# Substitutions in a minibinder against a molybdopterin synthase sulfur carrier subunit

The target is the molybdopterin synthase sulfur carrier subunit from Opitutae.

Target sequence: MQITFRYTSQLATAAGAAEEMVEVENGSSLVDLLRDLAAKHDTDFSKFVVDKDGNVAPTLVVAVNGSQVSFEELVSLDKDSEVMLITPMSGG

Starting minibinder: SPPFRKRLLKKVYQLLKEMGLSRDQAKRGVDRVEEAVEEMEREGVSEEEIELRAVKIALEFSREQ

All structures and outcomes here come from computational prediction, and none was measured in an experiment.

## Around the target's P88 and M89

The first variant carried L8F, in the binder's first helix, and scored below the starting design. L8 had rested against M89 in the target's C-terminal loop, whereas with phenylalanine the binder could not be placed with confidence. Aromatic rings often pair well with methionine, but this one may have been hard to accommodate among its original neighbours. The starting sequence remained the working design.

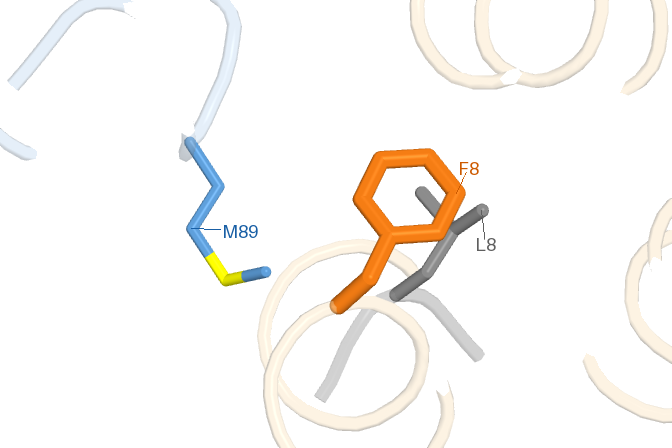
L8F beside the target's M89, with the old side chain in gray, the new one in orange and target residues in blue. Only one of the repeated predictions is pictured each time, with dashes for its possible hydrogen bonds; the discussion ignores those that don't recur across predictions.

The next variant combined L8F with K11Y, E48L and E51Q, and it scored far above the starting design. This time F8 settled against the target's M89. Y11 kept the lysine's contact with M89 and its hydrogen bond to the target's T87 backbone, while adding a hydrogen bond to T8 and contact with S9. In the third helix, E48 had only grazed the target's T59, but L48 lay against T59, P88 and G92. Q51 reproduced the glutamate's contacts with P88 and M89, including a hydrogen bond to the M89 backbone.

Replacing charged side chains with uncharged ones plausibly suited this largely nonpolar loop, since burying a charge means stripping away its water. No single substitution could be credited, and all four entered the working design.

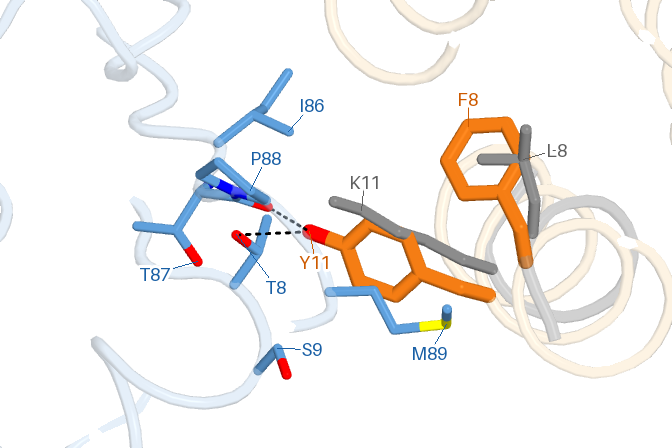
K11Y and L8F with the target's T8, S9 and I86 through M89.

With V45I, the design scored about level with the working design. This binder loop position made no lasting contact with the target as either valine or isoleucine, so the extra carbon had no obvious partner. V45 was retained.

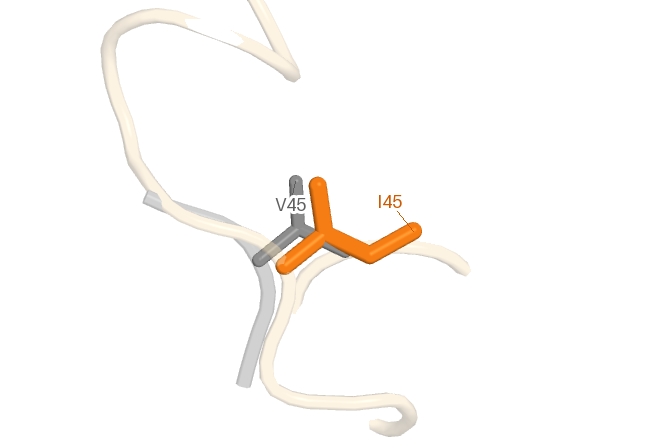
V45I, with no target residue near enough to be drawn.

## Along the binder's first and third helices

R7F, E18Y, L48I and R63M together scored far below the working design, and the prediction gave no reliable arrangement of the complex. Beforehand, the binder's R7 had leaned on M89, E18 had brushed T8, L48 had covered T59, P88 and G92, and R63 had touched G66 and hydrogen-bonded to S67. Methionine could not offer that arginine's hydrogen bond, and isoleucine branches closer to the backbone than leucine. Either change might have mattered, as might the new rings. None was kept.

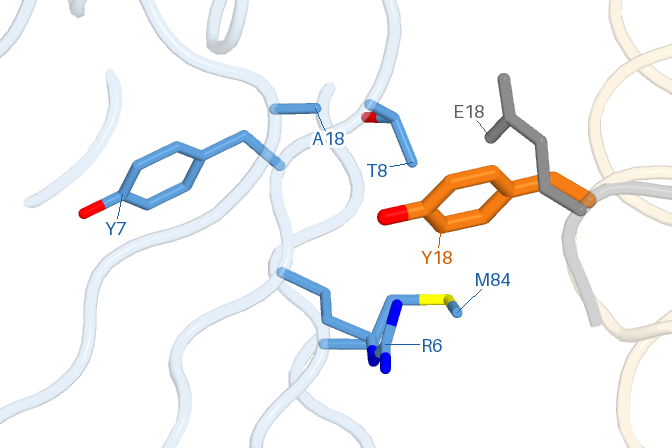
E18Y near the target's R6, Y7, T8, A18 and M84.

A variant with R7W, M19K, L48Q and Q51Y also fell far below the working design. Its placement was too uncertain to assign contacts. The substitutions put a charge where the binder's M19 had met the target's M84, and a polar amide where L48 had met P88. They also brought large rings to positions 7 and 51, both beside the target's M89. Lost nonpolar contact and crowding were both plausible causes, and the variant was dropped.

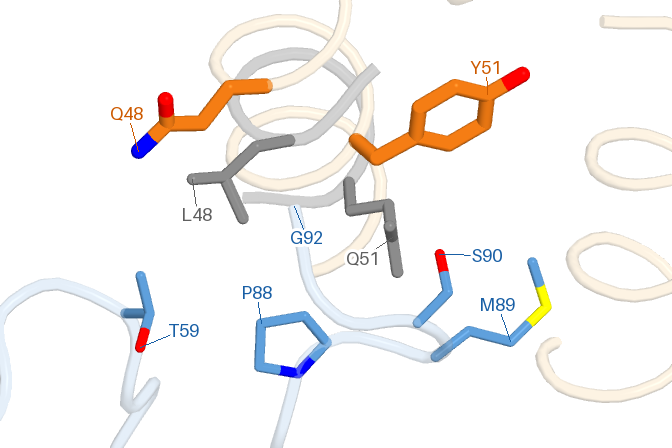
L48Q and Q51Y overlaid on the working design's pose, with the target's T59, P88, M89, S90 and G92.

Pairing Y11W with Q51K gave a score far below the working design. Here the complex could still be interpreted. W11 spread across the target's I86 through M89 and hydrogen-bonded to S9, but lacked the tyrosine's bonds to T8 and the T87 backbone. K51 stayed against P88, gave up M89 and bonded to the S90 backbone instead. Elsewhere, the binder's F4 lost M89 and L48 lost P88. The pair seemed to have shifted how the target loop sat against the binder, and neither substitution was carried forward.

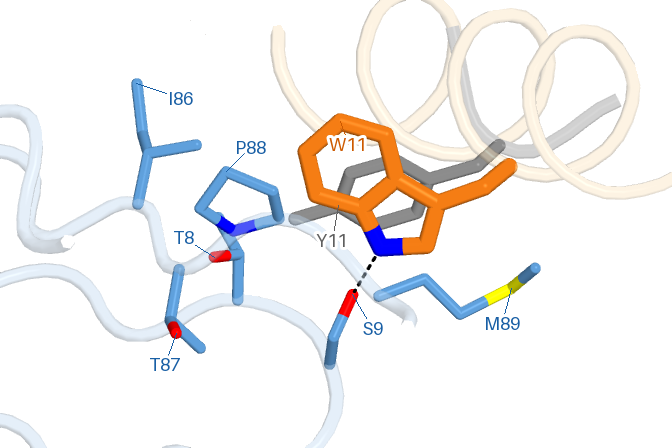
Y11W with the target's T8, S9 and I86 through M89.

## The strand surface at the target's V61 and I86

V55I, in the third helix, scored above the working design. Isoleucine touched the same target residues as valine, V61 and I86, while new contacts appeared between the binder's L15 and the target's T8, and between L52 and P88. One added carbon probably filled this hydrophobic site better and let the neighbouring side chains settle closer. Because it was made alone, this substitution could take the credit, and I55 joined the working design.

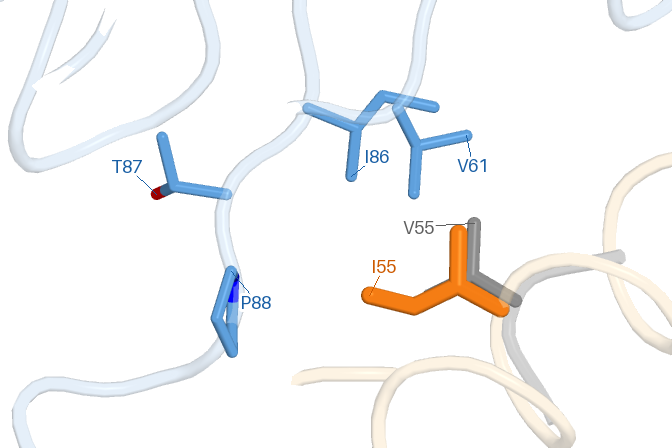
V55I with the target's V61, I86, T87 and P88.

The combination of Y11H, Q51M, I55F and K56H scored far below the new working design, with no dependable binding mode. Y11 had lain along the target's P88 and M89 and bonded to the T87 backbone, a reach that the shorter histidine might not match. Methionine lacked the amide with which Q51 had bonded to the M89 backbone, and phenylalanine may have overfilled the space by V61 and I86. The effect at K56, which had touched the target's Q68, could not be separated from the rest. All four were set aside.

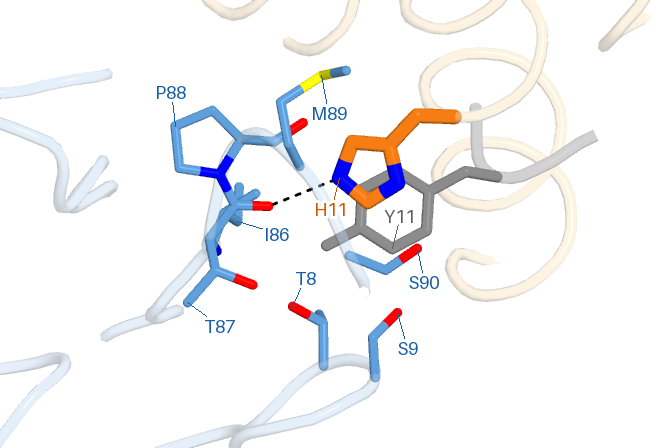
Y11H with the target's T8, S9 and I86 through S90.

Substituting F8R, Y11N, Q51M and L59H left the design far below the working design and its position on the target unresolved. Both aromatic rings that had flanked the target's M89 were gone, as was the amide of Q51. The binder's L59, formerly against the target's A63 and I86, had become a more polar histidine. The loss of so much nonpolar surface was a likely cause, and the working design stood.

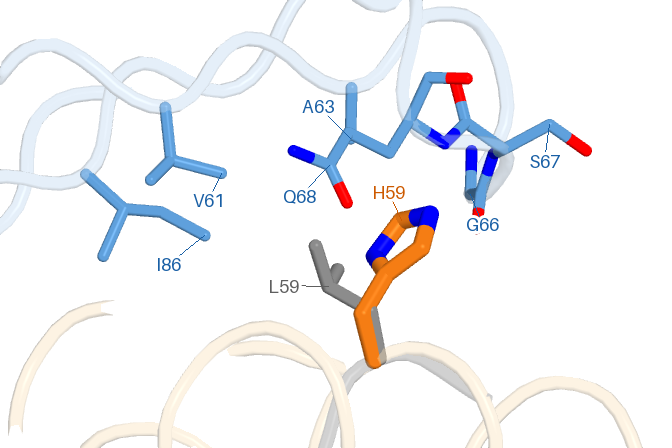
L59H overlaid on the working design's pose, with the target's V61, A63, G66, S67, Q68 and I86.

F4D, Y11W, L15I and I55Q likewise scored far below the working design and were discarded. No trustworthy complex emerged. Aspartate put a charge where F4 had met the target's M89, and glutamine put a polar group where I55 had met V61 and I86. Isoleucine altered the shape that L15 had presented to T8 and I86. Tryptophan at position 11 had now appeared in two low-scoring variants, though never alone.

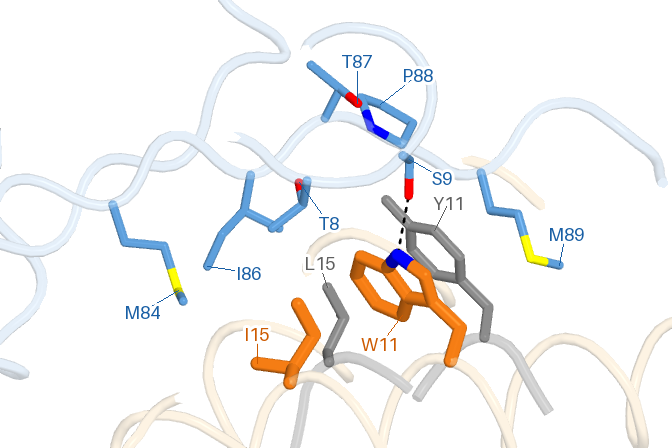
Y11W and L15I with the target's T8, S9, M84 and I86 through M89.

For F8R, Y11V, L15R and I55L, the score was again far below that of the working design. The model could not settle on a docking, and nothing was kept. Arginines replaced the binder's hydrophobic contacts with M89 and I86, while valine offered neither the ring nor the hydroxyl of Y11. These changes could have masked any effect of the milder I55L, so the variant said little about leucine beside the target's V61.

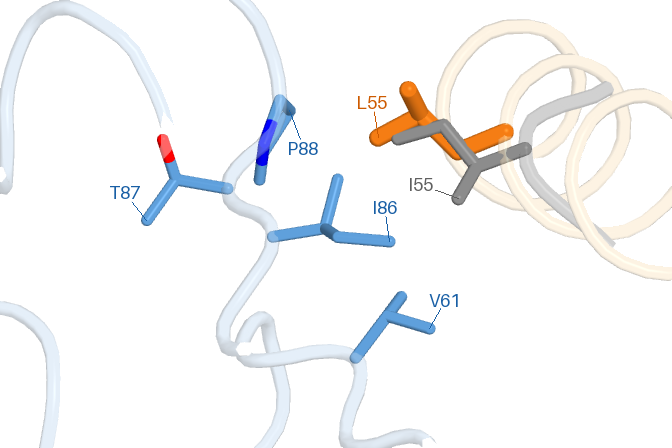
I55L overlaid on the working design's pose, with the target's V61, I86, T87 and P88.

A variant bearing F4K, L15R, M19S and I55V came in far below the working design, also without a credible pose. Valine at position 55 had supported a well-defined complex earlier, which pointed toward the other substitutions. These made the first helix charged or polar where F4 had met the target's M89, L15 had met T8 and I86, and M19 had met M84. The working design was unchanged.

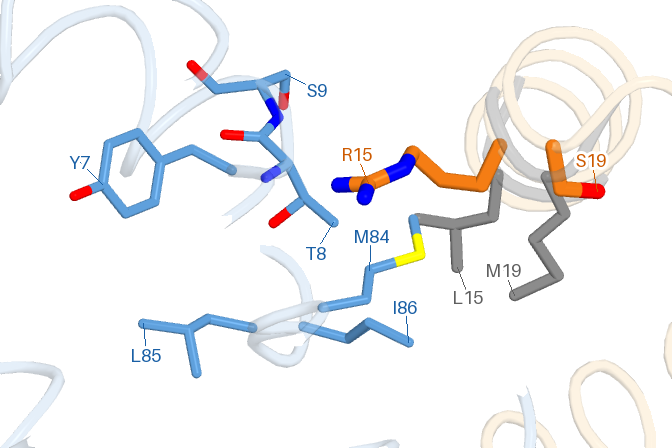
L15R and M19S overlaid on the working design's pose, with the target's Y7, T8, S9, M84, L85 and I86.

## The target's Q68, M89 and R6

K56H with A58L scored above the working design. K56 had simply rested against the target's Q68, whereas H56 formed a hydrogen bond with it, a natural pairing of an imidazole with an amide. Position 58 had no persistent target contact before or after, so any benefit from leucine may have come from packing within the binder. Their contributions were not separated, and both entered the working design.

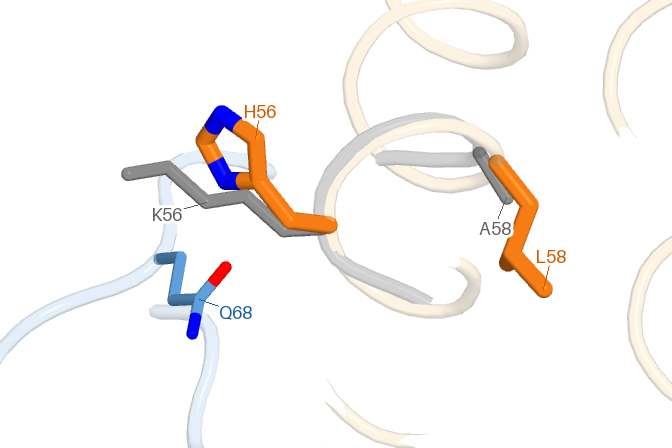
K56H and A58L with the target's Q68.

Restoring two starting residues through F8L and Q51E put the score below the working design. L8 still touched the target's M89, and E51 still met P88 and M89 and bonded to the M89 backbone, so the contacts did not explain the drop. F8 and Q51 were retained. Since L8F alone had lowered the starting design's score, either its value depended on its neighbours or the advantage here came from Q51.

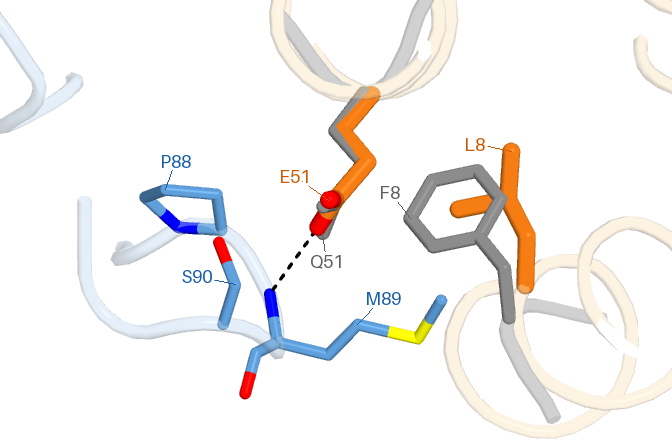
Q51E and F8L with the target's P88, M89 and S90.

S46P and H56R together scored on a par with the working design. Binder loop position 46 stayed clear of the target, and R56 touched Q68 without the histidine's hydrogen bond. Unless the proline offset a loss, that bond was not essential, which cautioned against crediting it for the earlier gain. S46 and H56 stayed.

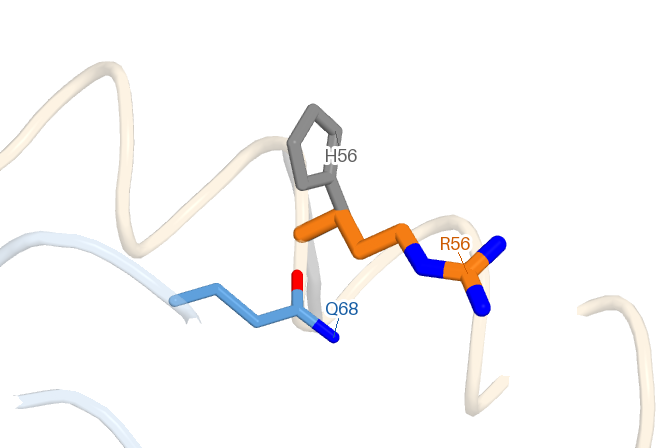
H56R beside the target's Q68.

E18L scored neither clearly above nor clearly below the working design. The binder's E18 had touched the target's T8 and bonded to the S9 backbone. Leucine gave up those contacts for packing against R6 and M84, while the hydrogen bond from its own backbone to R6 persisted. The polar and nonpolar arrangements appeared to be roughly equivalent, and E18 was kept.

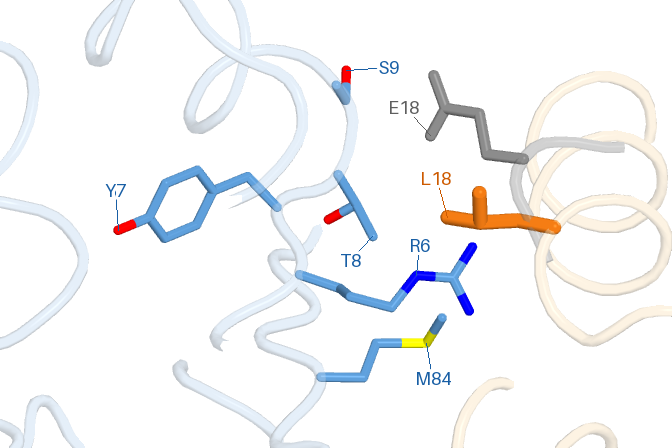
E18L with the target's R6, Y7, T8, S9 and M84.

## What the predictions favor against this target

The best design carried L8F, K11Y, E48L, E51Q, V55I, K56H and A58L. It scored far above the starting design and had a confidently predicted interface.

Its sequence: SPPFRKRFLKYVYQLLKEMGLSRDQAKRGVDRVEEAVEEMEREGVSELEIQLRAIHILLEFSREQ

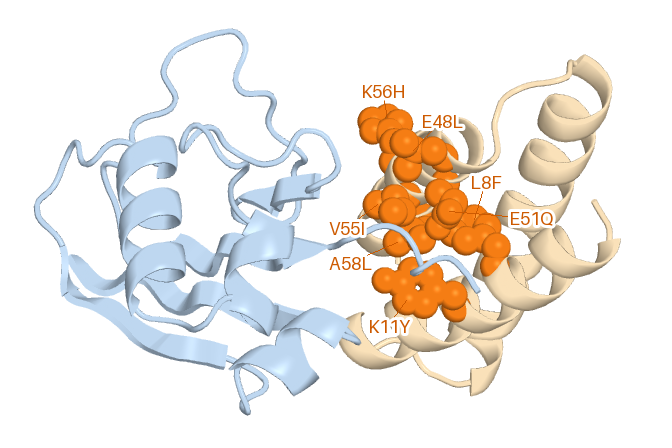
The final complex, with the target in pale blue, the binder in pale orange and side chains that differ from the start as orange spheres.

The predictions favored enclosing the target's P88 and M89 in mostly uncharged side chains. Binder residues F4, F8 and Y11 met M89 alongside R7, while L48 and L52 covered T59 and P88. Tyrosine at position 11 and glutamine at position 51 combined packing with hydrogen bonds to the target's backbone.

On the target's strands, the favored binder residues were hydrophobic and of moderate size: L15, I55 and L59 around I86, and M19 against M84. Isoleucine over valine at position 55 was the only gain traced to a single substitution. The edges looked more permissive, accepting glutamate or leucine at binder position 18 and histidine or arginine at 56.

The predictions argued against charged or polar replacements at the hydrophobic contacts, and against larger rings at binder positions 11, 51 and 55. Those warnings came from combined substitutions, so they apply to the pattern more firmly than to any one residue.